Interviewer: A loop glycine, with no side chain to shield its backbone, sits within a mostly helical site on our target, an EthD domain-containing protein from Fonsecaea.

The target is: MVYRVINLVYRSPNMTPEQFRHHYETVHAPLAVECTDPRNAPLSYTRRYVVDTGARPRGIAAPDFDCIAELTFRDEATWLRYLEGLTTGENGKRIAEDSLIFQRAAEAKLSAMELEETTVLSAETS

The starting nanobody is: QVQLQESGGGLVQAGGSLRLSCAASGHASSLRLTGWFRQAPGKEREFVGAIIWFLGKTSYADSVKDRFTISRDNAKNTVYLEMNNLKPEDTAVYYCAANRYVPEDISVADDYDYWGQGTQVTVSS

Folding the sequences together gives this model.
């Protein structure tokens, strides 16, 4: 069983999408890893960036977020220790300060849950 | 930018009660710590108590322990200071302060990034 954390992240108005992705991948995510006690490390930490390719089917809303960050943990307790470590002391200060550079931290939407997942899709290969 | 607004101050008789509010606006959902400080005339600003938002953990100065209670309303981004059994020595300007992270010593005023303008509490004999 895997505990999932999903964070909807909003780009700083001071950055282009490319600058946002670059900063997140080369500065913020490595900083989060550096500031993490290995005993509380996530099983995975994935960032999925919104790519605007132009036209969208009529009636389909555009997403208002710029990135879906997903972390997985073996349990909720590990998630809570991870979060405490990234919000406390010198590490918490570094994470909070960097967050203000590349994202609108107050708009971020963090959700944590256990998930049941099913798949119903198949694709033809030509 | 985060803005903090205290309210609820006033004049009260010794032994009475008062409830202060600290309302946070402007990107306030990223705050992690709210503290209360007070400053009496001619004295340095002193720590009263604090609440860590995520954990709900509270901490109080010894002089107010068991008389003051800090609580939080997440829906309104508001932190409360309930003051009971007030004494003349509690007379001061009360400030709320906040941070986006939790410093190692939550009683140190210099480590708080955001401050309200203060509200006067006067306790008469």
């Amino acid at each position: 069983m895997v505990y999932r954390v999903i964070n909807l992240v909003y780009r700083s108005p001071n950055m282009t999408p490319e600058q946002f992705r670059h900063h997140y991948e080369t500065v913020h995510a490595p900083l989060a890893v550096e500031c993490t006690d290995p005993r509380n490390a996530p099983l995975s930490y994935t960032r999925r960036y919104v790519v605007d390719t132009g036209a969208r089917p009529r009636g389909i809303a555009a997403p208002d977020f710029d990135c879906i960050a997903e972390l997985t943990f073996r349990d909720e307790a590990t998630w809570l220790r991870y979060l405490e470590g990234l919000t406390t002391g010198e590490n918490g200060k570094r994470i909070a300060e960097d967050s203000l550079i590349f994202q609108r931290a107050a708009e971020a939407k963090l959700s944590a849950m256990e998930l049941e997942e099913t798949t119903v899709l198949s694709a033809e290969t030509s | 930018q985060v803005q903090l607004q205290e309210s609820g101050g006033g004049l009260v008789q010794a032994g009475g009660s008062l409830r202060l509010s600290c309302a946070a606006s402007g990107h306030a959902s990223s705050l992690r710590l709210t503290g209360w400080f007070r400053q009496a005339p001619g004295k340095e600003r002193e720590f009263v108590g604090a609440i860590i938002w995520f954990l709900g953990k509270t901490s109080y100065a010894d002089s107010v322990k068991d008389r003051f209670t800090i609580s939080r309303d997440n829906a309104k981004n508001t932190v409360y200071l309930e003051m009971n059994n007030l004494k003349p020595e509690d007379t001061a300007v009360y400030y709320c302060a906040a941070n986006r992270y939790v410093p190692e010593d939550i009683s140190v005023a210099d480590d708080y990034d955001y401050w309200g303008q203060g509200t006067q509490v006067t306790v008469s004999s």

Designer: Every structure and binding effect we discuss is inferred by computation, not observed. Numbering runs sequentially along each chain, without an antibody scheme.

Interviewer: The binder's L33, in CDR1, has no steady target contact. Is the L33->A variant better, worse or a tie?

Designer: Better, by prediction, so it becomes the running best. Alanine makes no steady contact either, so the contacts don't explain the gain.

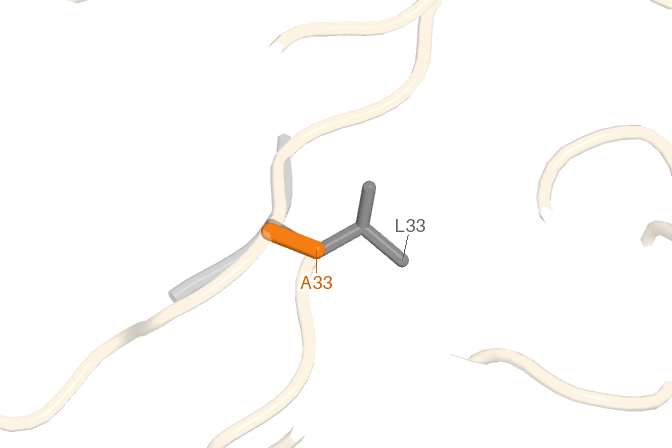
L33->A, with the old side chain gray and the new one orange; target residues, blue in other close-ups, are too distant to draw. These views use one predicted model apiece and draw its polar contacts as dashes; the text counts only contacts that most of the models share.

Interviewer: The binder's H27 in CDR1 touches target A106, and its R100 in CDR3 touches target L100. Which way does affinity move with H27->M plus R100->F?

Designer: Upward, in the model, and both carry forward. M27 meets target L100 and A106, while F100 rests on target L100. Binder S30 trades packing against A106 for a hydrogen bond to its backbone. Nonpolar side chains probably suit this greasy patch, though neither replacement can be credited alone.

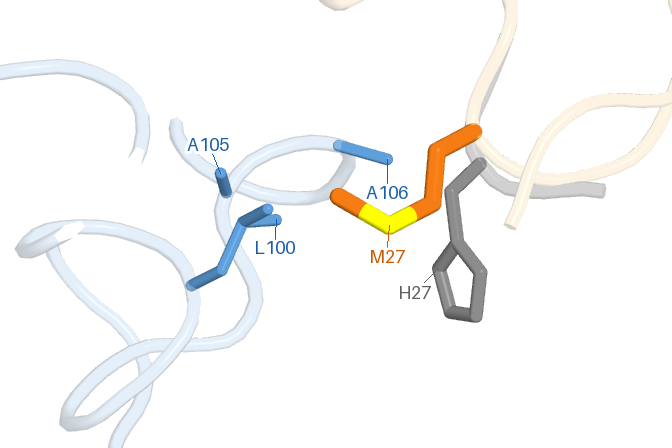
H27->M beside target L100, A105 and A106.

Interviewer: In CDR2, W53 lies against target L83 and T87. What does W53->R do to the interaction?

Designer: It loosens the predicted interaction, so tryptophan stays. Arginine finds no steady contact, and binder M27 and F54 each lose one, despite gains elsewhere. A charge may be unwelcome beside the target's leucine.

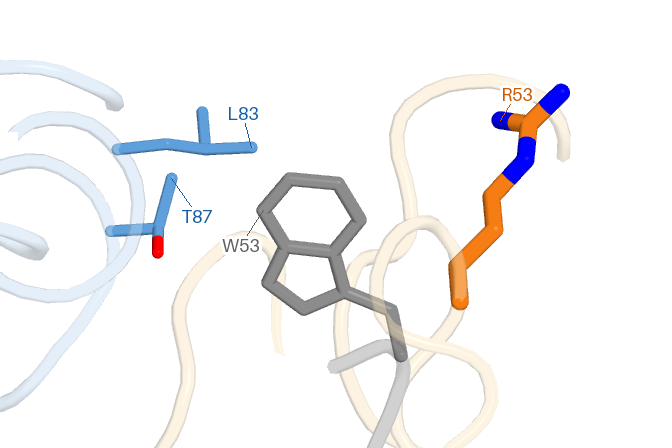
W53->R beside target L83 and T87.

Interviewer: Binder F100 rests on target L100. Does F100->N make the binder less effective?

Designer: Yes, less effective as modelled, so we keep F100. Asparagine only grazes target A96 and L100, and binder S30 loses its hydrogen bond. A small polar group probably covers the leucine poorly.

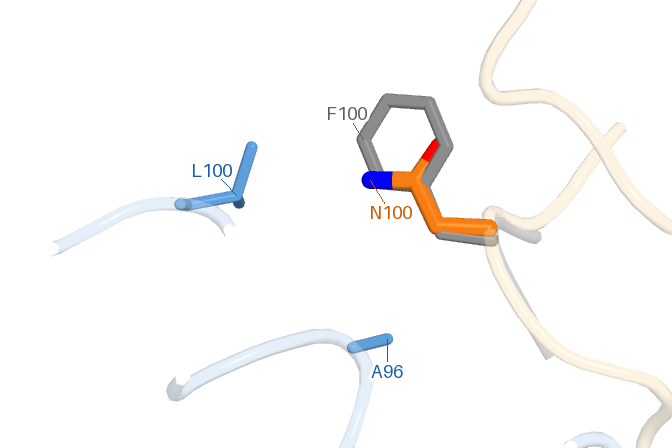
F100->N beside target A96 and L100.

Interviewer: K57 in CDR2 has no steady contact. V102 in CDR3 touches target T88 and forms backbone-to-backbone hydrogen bonds with T87 and the loop glycine, G89. What happens with K57->A plus V102->G?

Designer: Predicted binding gets much weaker, and neither is kept. The variant cannot be placed reliably on the target. Glycine may make CDR3 too flexible, but the two effects can't be separated.

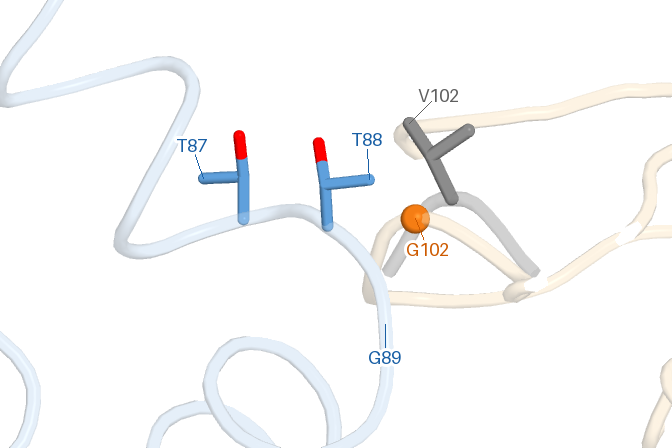
V102->G laid onto the earlier design's pose, with target T87, T88 and G89.

Interviewer: In CDR3, Y101 lies against target G92 and K93. Does Y101->A improve or worsen binding?

Designer: It worsens computed binding greatly, so Y101 stays. Alanine still touches both residues, while binder M27 loses target A106. A helical glycine leaves room for a flat ring, which a methyl group probably cannot fill.

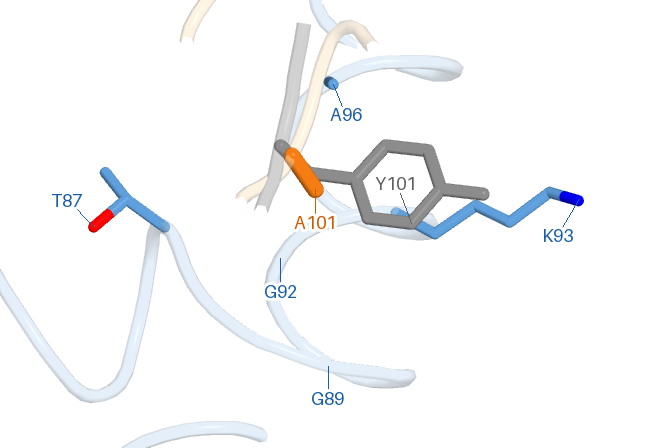
Y101->A with target residues including G92, K93 and A96.

Interviewer: In CDR2, F54 currently touches target L83 and E84, while binder V102 holds the target's T87 to G89 stretch. How would you tag F54->A plus V102->H: better, worse or tie?

Designer: Worse, by a large predicted margin, and both are dropped. Histidine keeps valine's contacts, but A54 has no steady partner and binder W53 loses target L83. The missing ring, the bulkier histidine or both could be responsible.

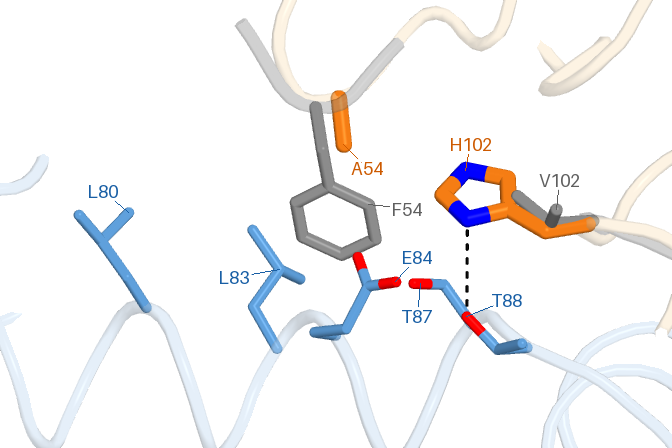
F54->A and V102->H with target L80, L83, E84, T87 and T88.

Interviewer: From that same valine against target T88, where does affinity go with V102->L alone?

Designer: Sharply downward in the prediction, so valine stays. Leucine keeps the backbone bonds and touches target T87 and T88, but binder M27, S29 and W53 all lose contacts. Accommodating a longer side chain may shift the other loops.

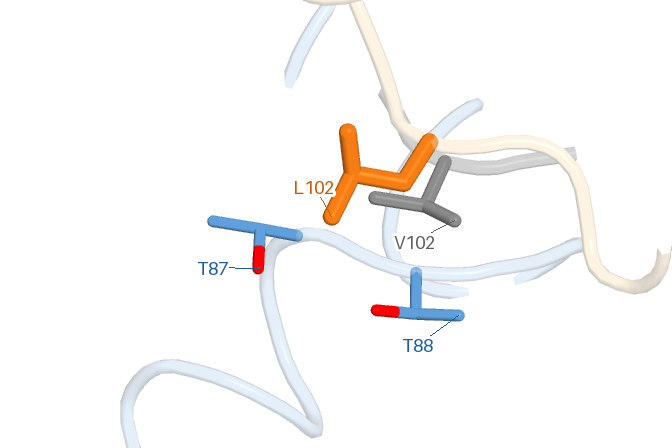
V102->L beside target T87 and T88.

Interviewer: S30 in CDR1 hydrogen-bonds to the backbone of target A106. Say what S30->I does to the interaction.

Designer: It tightens the modelled interaction, giving a new running best. Isoleucine nestles against target A105 and A106. Covering those alanines apparently outweighs losing the hydrogen bonds from binder S30 and S29.

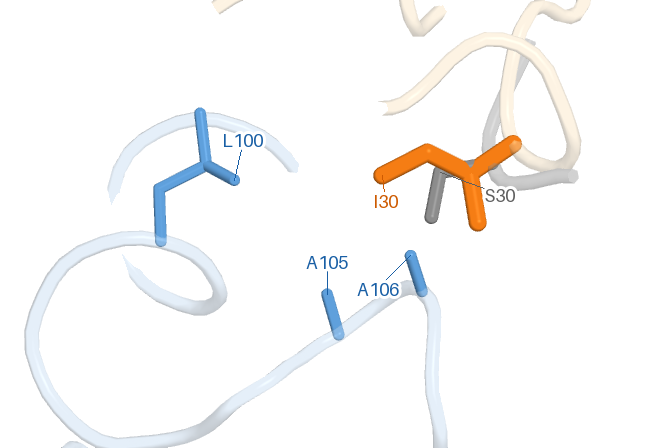
S30->I beside target L100, A105 and A106.

Interviewer: Binder W53 touches target L83, and binder Y101 covers target G92 and K93. Does W53->Y plus Y101->D leave the binder less effective?

Designer: Yes, far less effective by prediction, so neither carries forward. No dependable binding arrangement emerges. Given the alanine result, I suspect the loss of Y101's ring, but this pair doesn't isolate it.

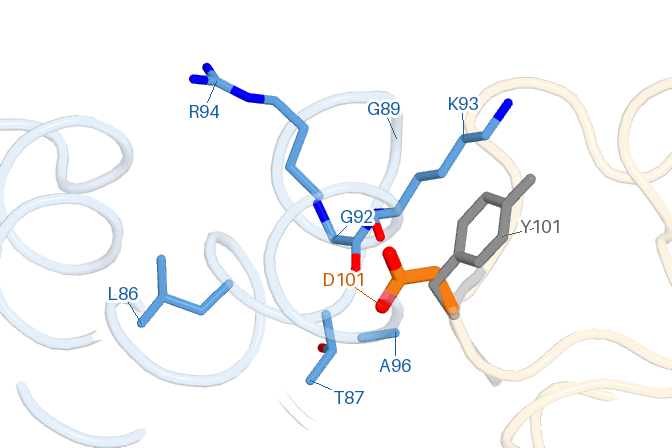
Y101->D laid onto the earlier design's pose, with target residues including G92 and K93.

Interviewer: Binder I30 sits against target A105 and A106. What happens if we go with I30->M?

Designer: Nothing really; predicted binding is roughly unchanged, and I30 stays. Methionine touches both alanines and reaches target L100, and binder S29 regains its hydrogen bond. Either nonpolar side chain seems adequate, and extra contacts need not bring a gain.

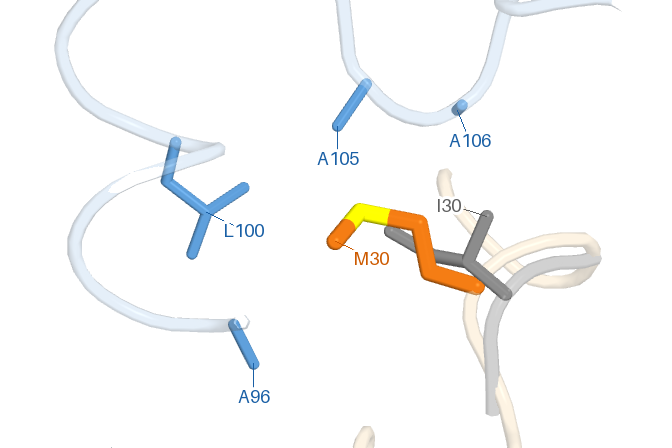
I30->M with target A96, L100, A105 and A106.

Interviewer: Back to binder Y101, over target G92 and K93. Can you tell me whether Y101->Q improves or worsens binding?

Designer: It worsens it severely in the model, so tyrosine remains. The variant's placement is too uncertain to assign contacts. Glutamine is uncharged, yet its flexible polar side chain probably cannot replace a broad ring.

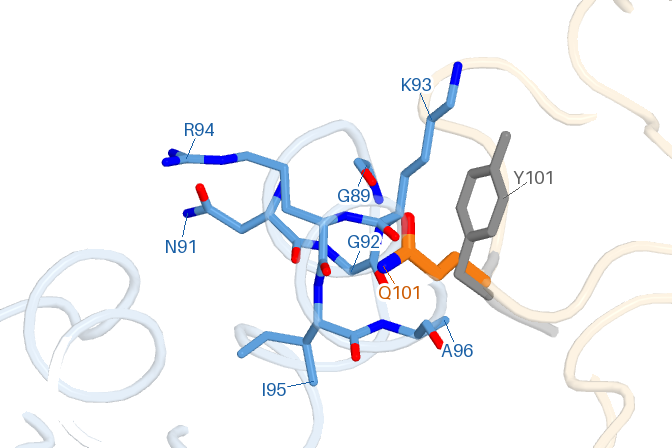
Y101->Q laid onto the earlier design's pose, with target residues including G92, K93 and A96.

Interviewer: Binder W53 leans on target L83. Is W53->L better, worse or a tie?

Designer: A predicted tie, so the running best is unchanged. Leucine makes no steady contact, while binder S29 recovers its hydrogen bond. Tryptophan's contact looks dispensable, which suggests arginine's trouble was its charge.

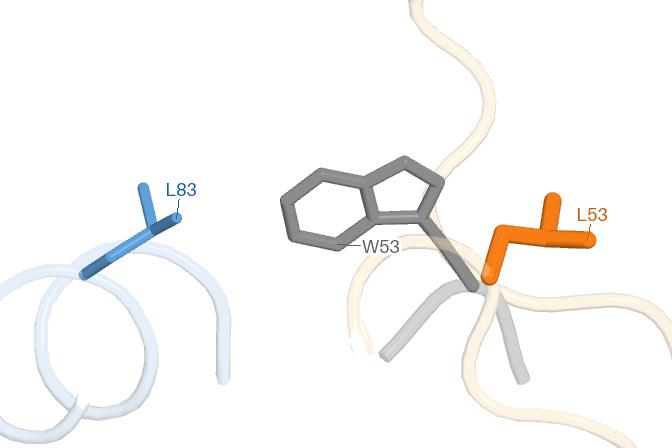
W53->L beside target L83.

Interviewer: Binder F54 now touches target L80 and E84, and binder V102 still meets target T87 to G89. Which direction does affinity take with F54->M plus V102->S?

Designer: Downward, as computed, and both are set aside. Serine preserves valine's contacts, methionine moves to target L83, and binder W53 loses that leucine. Binder S29 and L55 gain contacts. Poorer nonpolar packing at either replaced position could explain the decline.

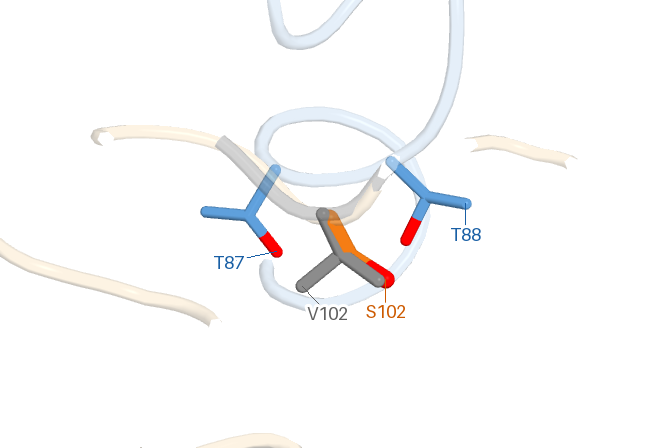
V102->S beside target T87 and T88.

Interviewer: With binder V102 against target T88 and bonded to its neighbours, what does V102->Y do to the interaction?

Designer: It is predicted to loosen it greatly, so we retain valine. There is no trustworthy bound arrangement to inspect. The ring may be too large where the two backbones meet.

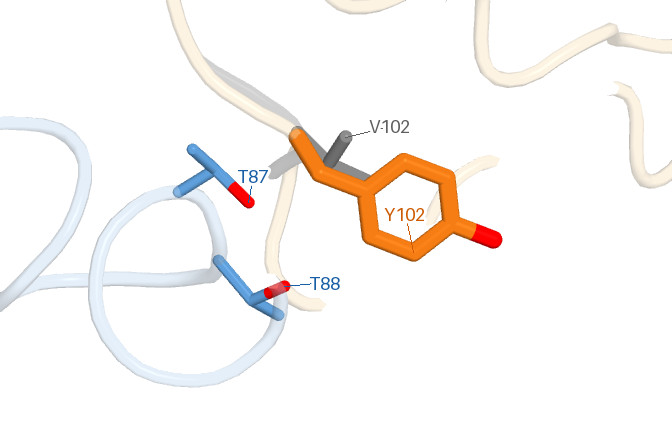
V102->Y beside target T87 and T88.

Interviewer: P103 in CDR3 just brushes target G89. Does P103->F render the binder less effective?

Designer: Yes, much less effective in the prediction, and proline stays. Phenylalanine also only brushes G89. Elsewhere, binder M27 and W53 lose contacts while S29, L55 and F100 gain some, which offers no clear explanation. Proline's rigidity may shape CDR3.

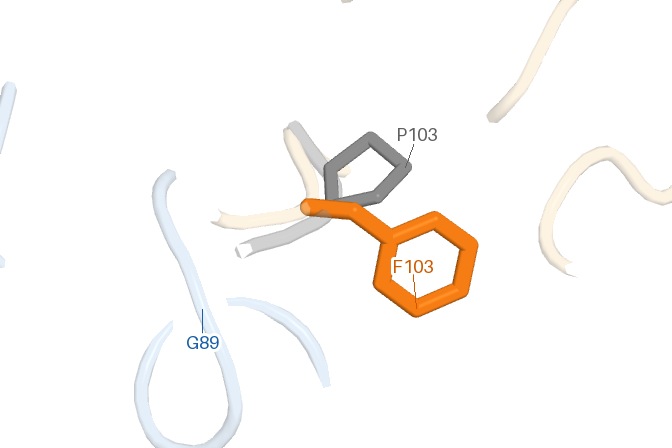
P103->F beside target G89.

Interviewer: And binder Y101, lying on target G92 and K93: what happens to binding with Y101->R?

Designer: It is expected to get far weaker, so the replacement is dropped. The variant has no convincing placement. Repulsion from target K93 is possible, but uncharged replacements also fare badly, so the missing ring is the likelier common cause.

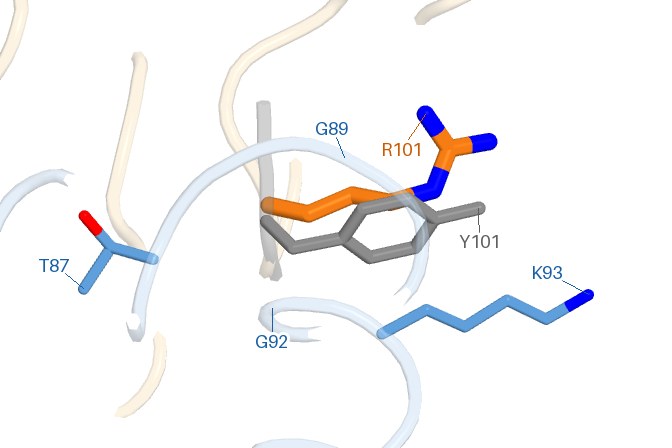
Y101->R with target T87, G89, G92 and K93.

Interviewer: Which design comes out best overall?

Designer: The one carrying L33->A, H27->M, R100->F and S30->I. It is predicted to bind far better than the start, with a confidently modelled interface.

Its sequence is: QVQLQESGGGLVQAGGSLRLSCAASGMASILRATGWFRQAPGKEREFVGAIIWFLGKTSYADSVKDRFTISRDNAKNTVYLEMNNLKPEDTAVYYCAANFYVPEDISVADDYDYWGQGTQVTVSS

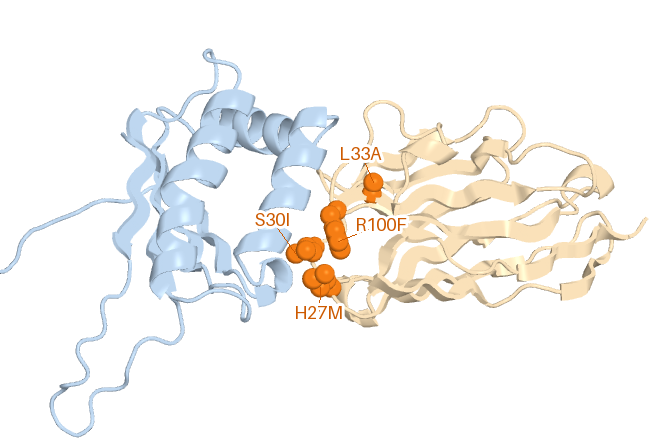
The final complex, with the target pale blue, the binder pale orange and side chains that differ from the start as orange spheres.

Interviewer: So what does this target want from a binder?

Designer: The predictions favor nonpolar cover for target L100, A105 and A106, supplied by binder M27, F100 and isoleucine or methionine at 30. They also prefer alanine to leucine at binder position 33, without direct contact.

In CDR3, they favor Y101's ring over target G92 and K93, a compact V102 with its backbone bonded to target T87 and G89, and proline at binder position 103. In CDR2, tryptophan or leucine serves at 53. Binder F54, against target L80 and E84, seems worth keeping, though no variant changes it alone.

On the binder, the predictions argue against arginine at 53, asparagine at 100, losing the ring at 101, and added bulk at 102 or 103.